# Nanobody substitutions against a blue copper protein

The target is a blue (type 1) copper domain-containing protein from Pseudomonadota.

Target sequence: MVKEQKDWGIAGDAKAVRRTITLRMTDDMRFAPNHIEVREGDTVRLRAENRGKVLHEIVIGTKAELDAHAEMMKKHPGMEHDEPYMAHVAAGKTGDIVWHFNRAGSFDFACLIAGHYQAGMTGTITVLPRTK

Starting nanobody, numbered sequentially along the chain: QVQLQESGGGLVQAGGSLRLSCAASGTTFRIPIMGWYRQAPGKEREFVAAINRSGKTNYADSVKGRFTISRDNAKNTVYLQMNSLKPEDTAVYYCAVIAIDSSTGAFYDYWGQGTQVTVSS

Structure prediction before any mutation:
């Protein structure tokens, strides 16, 4: 499988995971926590727990990428795709993204299901520069 | 700038089969998902089926079990195998793709011009 480098990192190997961060998703269209901090070079398991009764998702990206993706989802709700930086999570279930944060900066995550994104179902990621 | 060319439509008897094809050309945009819509006279365009690059599919309830979508990633071509056709399947079938400009992150949809499928009773 060829991994694609994104502005916010690259798909990670499960064997390299050193940290799991759990994010709760709820039917009031929120993530908890809605801000996470990682270090450049970390391979992290983001574990999304859907504690609601409707479908939710988590998608990592930049604000611009998430906005563009969300607009296309409104236009084509049946044309969902899968990428290593996203997970769809059924009610009461969990889903994982294994991600290697090899670019420092500020990035975002969101649920891009129509209505959910517009209701503010978003969060932020700070990738701190590697320390010596 | 993706261009889509559909083929395979035509006239068929109820219970028959057709296979639609749609080839994407023109640019090196990523095409994470390809699909089909249809529009019968006097009706709104409706979703039929979609397939992503890994082969995961989604179907409208009205076609589940009768239609099969597939894609050839090397050819950027999507297919719709339509079996057990009914008169209510009569429509213009449109190929649609969602493409991503990897340099800007912009998302675009592209549409074919449509191919007529007519199912006679």
């Amino acid at each position: 499988m060829v991994k694609e480098q994104k502005d916010w990192g690259i798909a990670g190997d499960a064997k390299a995971v050193r940290r799991t961060i759990t994010l709760r998703m709820t039917d009031d269209m929120r993530f908890a926590p809605n801000h996470i901090e990682v270090r450049e070079g970390d391979t992290v398991r983001l574990r999304a727990e859907n504690r609601g009764k409707v479908l939710h998702e988590i998608v990592i990206g930049t604000k611009a990428e998430l906005d563009a993706h969300a607009e296309m989802m409104k236009k084509h709700p049946g044309m969902e795709h899968d990428e290593p930086y996203m997970a769809h999570v059924a009610a009461g279930k969990t889903g994982d993204i294994v991600w290697h944060f090899n670019r420092a900066g500020s990035f975002d995550f969101a649920c891009l299901i129509a209505g959910h994104y517009q209701a503010g179902m978003t969060g932020t990621i700070t990738v701190l520069p590697r320390t010596k | 700038q993706v261009q889509l060319q559909e083929s395979g439509g035509g006239l068929v008897q109820a219970g028959g089969s057709l296979r639609l094809s749609c080839a994407a050309s023109g640019t090196t945009f990523r095409i994470p998902i390809m699909g089909w819509y249809r529009q019968a006279p006097g009706k709104e365009r409706e979703f039929v089926a979609a397939i992503n690059r890994s082969g995961k599919t989604n179907y409208a309830d009205s076609v589940k079990g009768r239609f099969t979508i597939s894609r050839d990633n090397a050819k950027n071509t999507v297919y719709l195998q339509m079996n057990s056709l009914k008169p209510e399947d009569t429509a213009v079938y449109y190929c649609a793709v969602i493409a991503i400009d990897s340099s800007t992150g912009a998302f675009y949809d592209y549409w074919g011009q449509g191919t007529q499928v007519t199912v006679s009773s």

All structures and binding effects described here are computed, and none is measured.

## 1. R30N+N52H

R30N+N52H is predicted to harm binding. In the parent, the starting nanobody, R30 of CDR1 forms salt bridges with target E4 and E83, while N52 of CDR2 rests against target H81. The variant gives up a positive charge and enlarges residue 52. It cannot be placed reliably on the target, and the two effects cannot be separated.

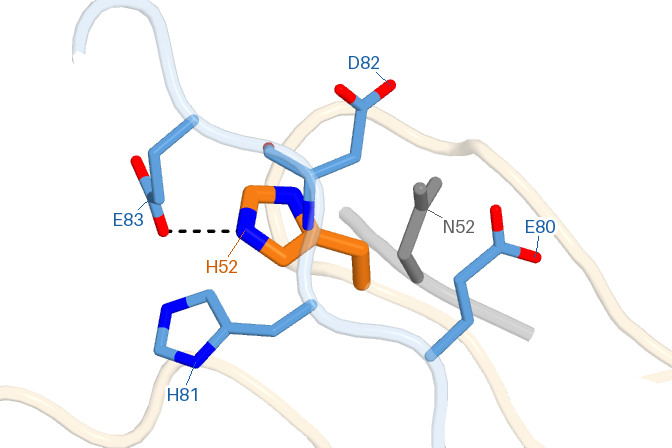
N52H near target E80, H81, D82 and E83, with the old side chain gray, the new one orange and target residues blue. Here and below, any dashes link polar atoms that lie close in one sampled model; the text follows the consensus of the predictions, so the two can differ.

## 2. I98T

The binder with I98T should bind far less avidly than the parent. I98 in CDR3 lies against target M72, H76 and M79. Threonine is smaller and more polar, so it may fill this site poorly among these particular neighbors, although no dependable model of the complex emerges to show it.

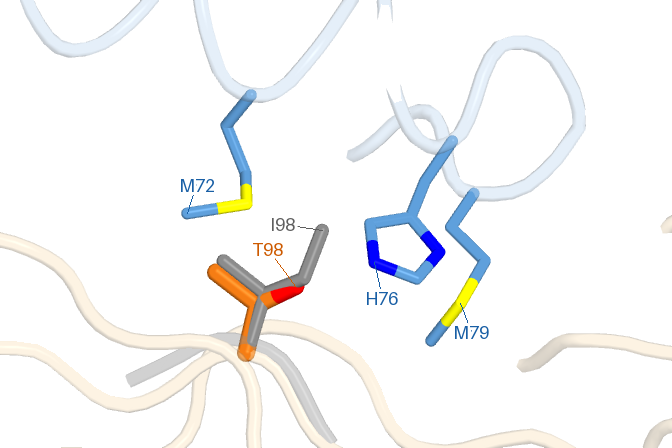
I98T laid onto the parent's pose, with target M72, H76 and M79.

## 3. V97F+D109Q

The V97F+D109Q variant is predicted to be a much weaker binder. Both positions are in CDR3. V97 only grazes target M79, whereas D109 lies against M72, forms a salt bridge with K75 and hydrogen-bonds to H76. The variant's binding mode is uncertain, and either the added ring or the lost charge could be responsible.

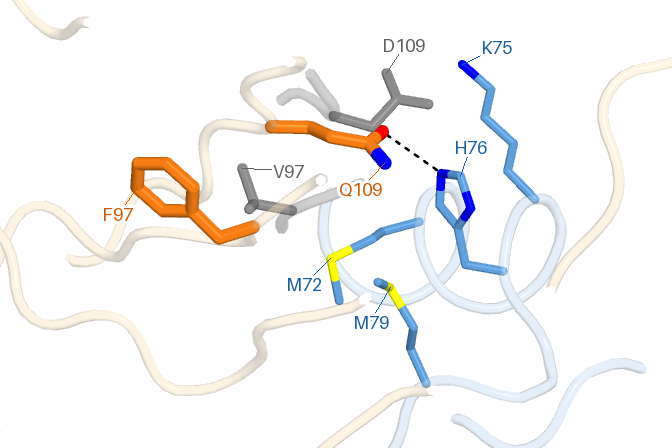
V97F+D109Q with target M72, K75, H76 and M79.

## 4. F107N

F107N seems to do nothing to predicted binding. The CDR3 phenylalanine covers A68, H69 and M72 on a target helix, and asparagine reaches only M72. The ring's extra coverage apparently contributes little, so the parent is kept.

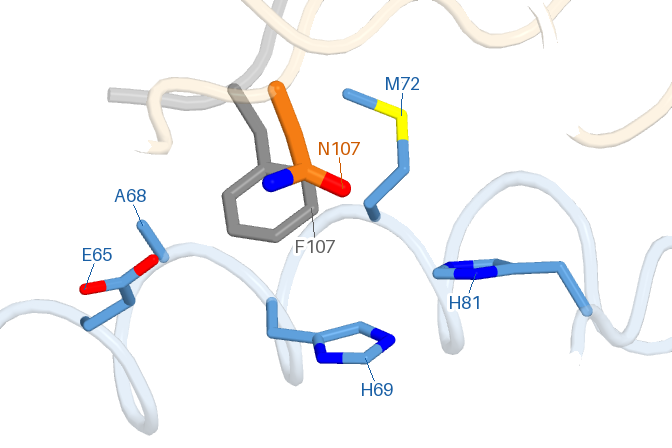
F107N with target E65, A68, H69, M72 and H81.

## 5. I98R

Against the parent, I98R underperforms by a wide margin in the prediction. A long, charged side chain replaces the compact one that meets target M72, H76 and M79. No reliable placement is found, plausibly because arginine is hard to accommodate among methionines and histidine.

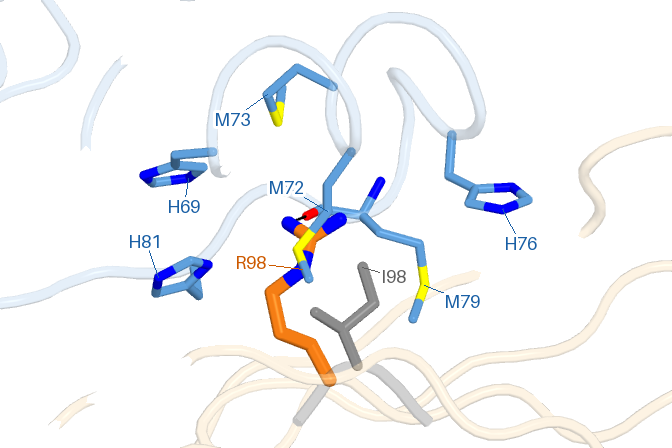
I98R with target H69, M72, M73, H76, M79 and H81.

## 6. I33S

I33S is predicted to benefit binding. In CDR1, I33 presses against the target loop at M79, E80 and H81. Serine keeps the M79 contact and hydrogen-bonds to the backbone of M79 and E80. Elsewhere, binder K56 gains a salt bridge with target E80, and binder S102 a hydrogen bond to target E4. The smaller side chain probably lets the loop settle more favorably. This variant becomes the parent.

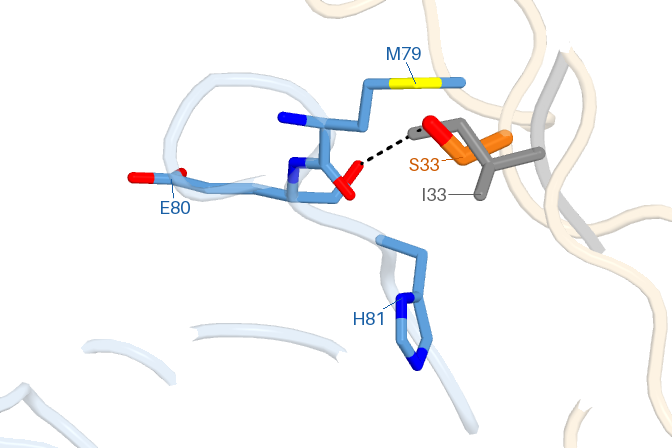
I33S with target M79, E80 and H81.

## 7. Y108W

With Y108W, the binder should bind about as avidly as the parent. Either aromatic side chain at this CDR3 position only brushes target M72, suggesting that a larger ring has little to engage. The hydrogen bond from binder S102 to target E4 disappears without evident cost. The parent stays.

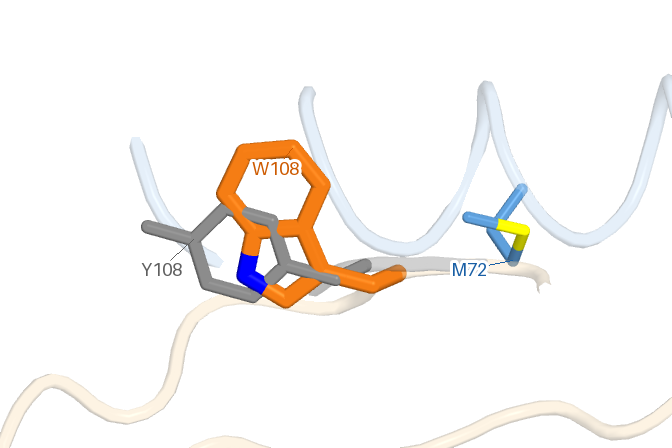
Y108W beside target M72.

## 8. S33R+S54N

The S33R+S54N variant is computed to be by far the weaker binder. It replaces the serine that bonds to the target backbone at M79 and E80, along with a CDR2 serine that hydrogen-bonds to target D82. No trustworthy complex results. Arginine may crowd the loop, but S54N could also contribute.

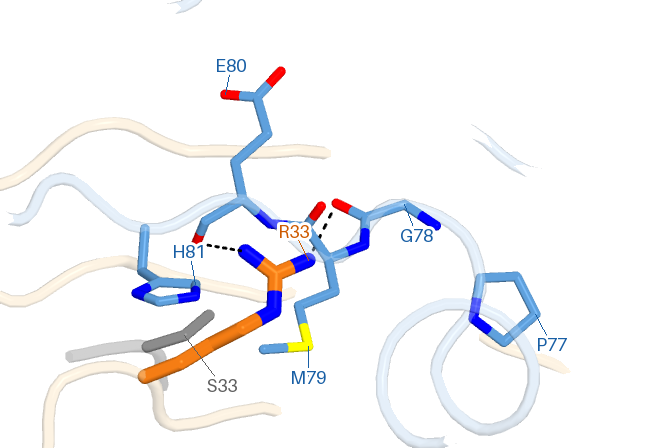
S33R with target P77, G78, M79, E80 and H81.

## 9. R30S+S102A

R30S+S102A seems to leave predicted binding unchanged. Binder residue 30 loses its salt bridges with target E4 and E83, retaining only a slight touch on E4. In CDR3, alanine cannot keep the hydrogen bond of S102 to E4. Binder S33 also loses its bond to the target E80 backbone. These interactions appear dispensable, perhaps because water competes well for them. The parent is retained.

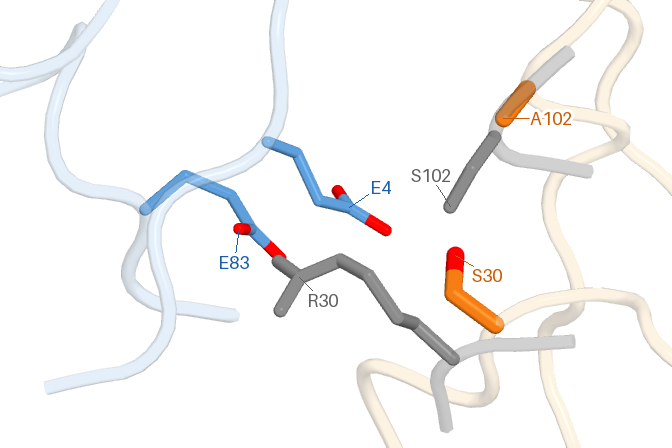
R30S+S102A with target E4 and E83.

## 10. D109Q

D109Q underperforms the parent in predicted binding. Glutamine still hydrogen-bonds to target H76 but loses the K75 salt bridge and the M72 contact. Binder I98 also parts from H76, while binder R30 gains contact with target E4. A neutral amide thus seems an incomplete substitute for a carboxylate facing lysine.

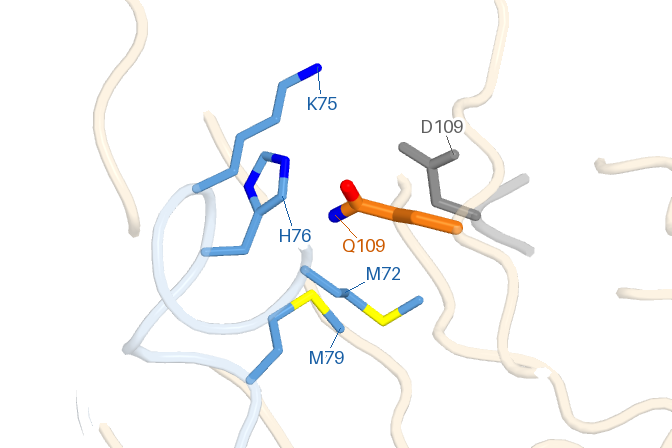
D109Q with target M72, K75, H76 and M79.

## 11. R30N+D109W

R30N+D109W is predicted to be very harmful to binding. N30 makes no lasting target contact. W109 lies against target M72, H76 and M79 but lacks the aspartate's salt bridge and hydrogen bond. Binder S33 loses its bond to the target M79 backbone, and binder A96 and I98 lose contact with M79 and H76, respectively. Since residue 30 tolerates serine in variant 9, the bulky tryptophan is the likelier cause, though it is not tested alone.

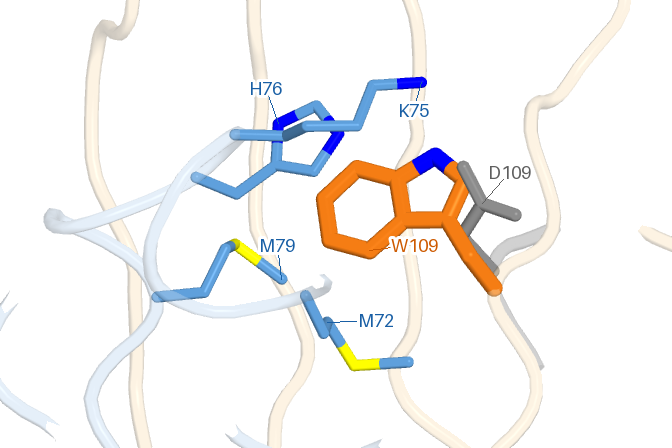
D109W with target M72, K75, H76 and M79.

## 12. S33L

The binder with S33L should bind much less avidly than the parent. Leucine has no hydroxyl to offer the target backbone at M79 and E80, and the variant has no well-defined placement. The original isoleucine is accommodated without a hydroxyl, so leucine's different branching may also matter.

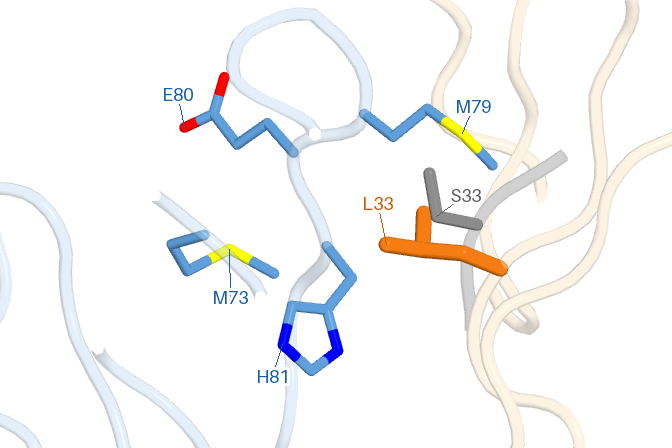
S33L with target M73, M79, E80 and H81.

## 13. N52L+S102N

The N52L+S102N variant is expected to be a far weaker binder. In the parent, N52 hydrogen-bonds to target D82 and S102 to target E4. The variant cannot be positioned with confidence. Putting nonpolar leucine beside an aspartate is a plausible cause, but an effect of S102N cannot be excluded.

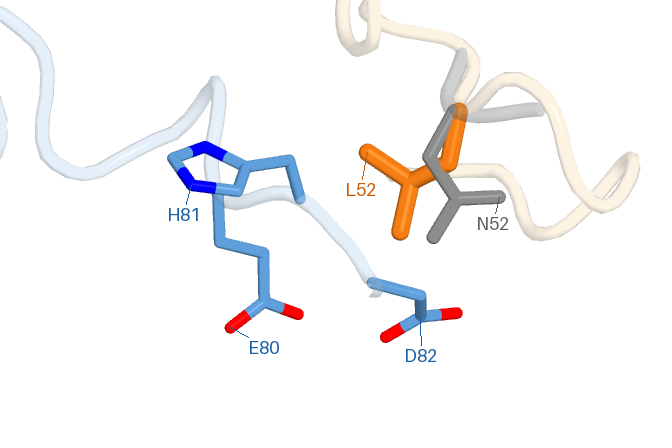
N52L with target E80, H81 and D82.

## 14. D109T

D109T seems to hurt predicted binding. Threonine keeps a hydrogen bond to target H76 but gives up K75 and M72. Binder framework residue Y37 loses its hold on H76, and binder A96 its contact with target M79. As with glutamine, bonding to H76 apparently cannot make up for the missing charge.

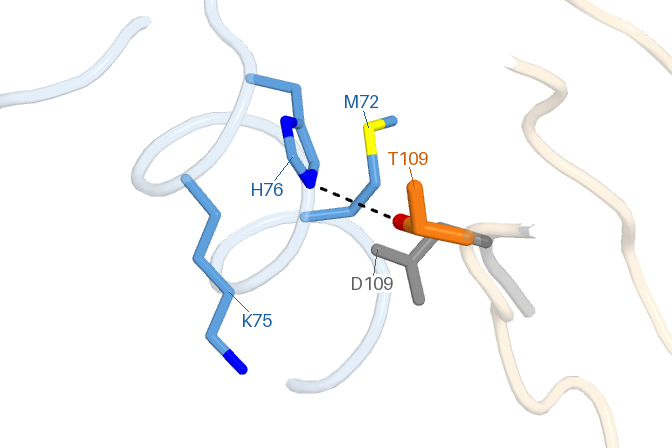
D109T with target M72, K75 and H76.

## 15. F107N

Made in the parent that carries I33S, F107N matches it in predicted binding. Phenylalanine here touches target H69 and M72, and asparagine only M72. The ring again appears unnecessary, and the parent is unchanged.

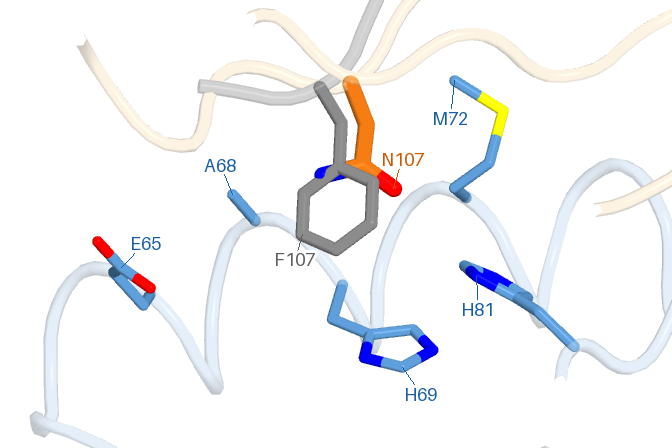
F107N with target E65, A68, H69, M72 and H81.

## 16. I98T+F107L

I98T+F107L is predicted to benefit binding greatly. T98 keeps contact with target M72, leaves H76 and M79, and hydrogen-bonds to H81. L107 retains target H69 and M72 and also reaches H81. Binder N52 now rests against target D82, while the hydrogen bonds of binder S33 and S102 are lost.

I98T alone is strongly unfavorable in variant 2, so its effect evidently depends on its surroundings. Leucine at 107, serine at 33 or both may allow threonine to engage H81, but neither new substitution can be credited separately. Both pass into the new parent.

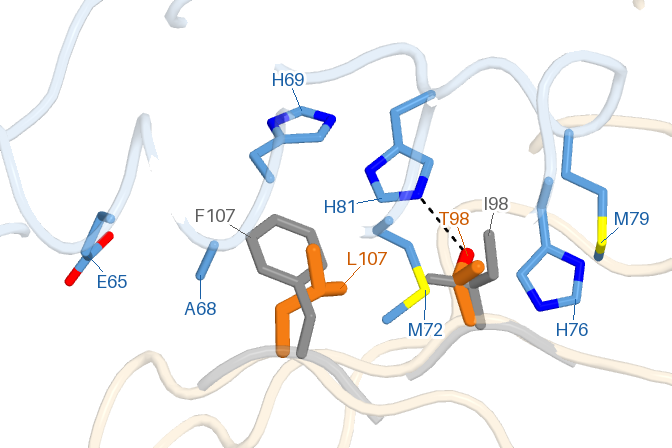
I98T+F107L with target E65, A68, H69, M72, H76, M79 and H81.

## 17. P32T

The binder with P32T should bind far less avidly than the parent. P32 in CDR1 sits against target H81 and E83, which threonine hardly reaches. Binder Y37 trades its hydrogen bond to target H76 for bonds to the backbone of H76 and P77. Binder S33 regains its bond to the target E80 backbone, and binder A96 leaves target M79. Proline's rigid ring may hold CDR1 in a shape that these new bonds cannot replace.

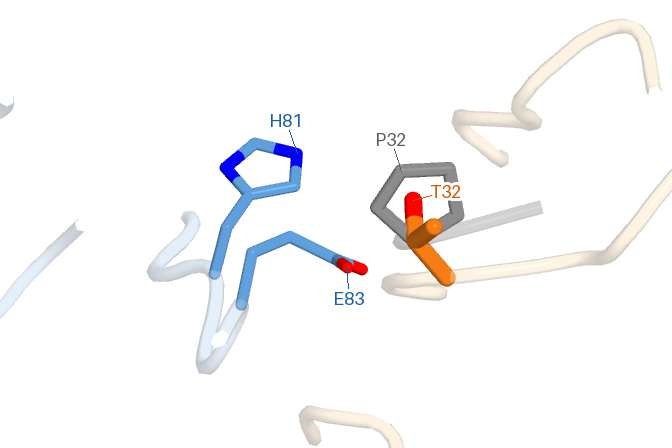
P32T with target H81 and E83.

## What this target favors

The best design carries I33S+I98T+F107L. It is predicted to bind far better than the starting nanobody, with moderate confidence in its modelled interface.

Final sequence: QVQLQESGGGLVQAGGSLRLSCAASGTTFRIPSMGWYRQAPGKEREFVAAINRSGKTNYADSVKGRFTISRDNAKNTVYLQMNSLKPEDTAVYYCAVTAIDSSTGALYDYWGQGTQVTVSS

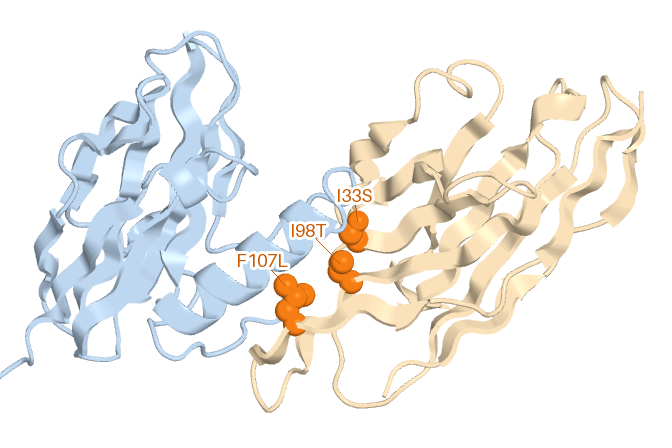
The final complex, with the target pale blue, the binder pale orange and side chains that differ from the start as orange spheres.

The predictions favor a binder fitted to the target's helix around M72 and K75 and its loop from H76 to E83. Binder position 109 is best as aspartate, pairing with K75 and bonding to H76. Position 32 favors proline against H81 and E83. Position 33 favors a small serine beside M79, probably for its size as well as its hydroxyl, since its backbone bonds are absent from the final model. Threonine at 98 and leucine at 107 are favored together, alongside S33, where both meet target M72 and H81.

Polar CDR2 residues complete the interface, with N52 and S54 at target D82, K56 at E80 and N58 at the G78 backbone. Framework Y37 and W111 flank target H76, and F47 meets G78. These positions are either untested or changed only in pairs, so their individual importance is uncertain.

The predictions argue against neutral replacements for D109, threonine at 32, leucine and probably arginine at 33, and arginine or an unaccompanied threonine at 98. The binder's contacts with target E4 and the choice between tyrosine and tryptophan at 108 appear to matter little.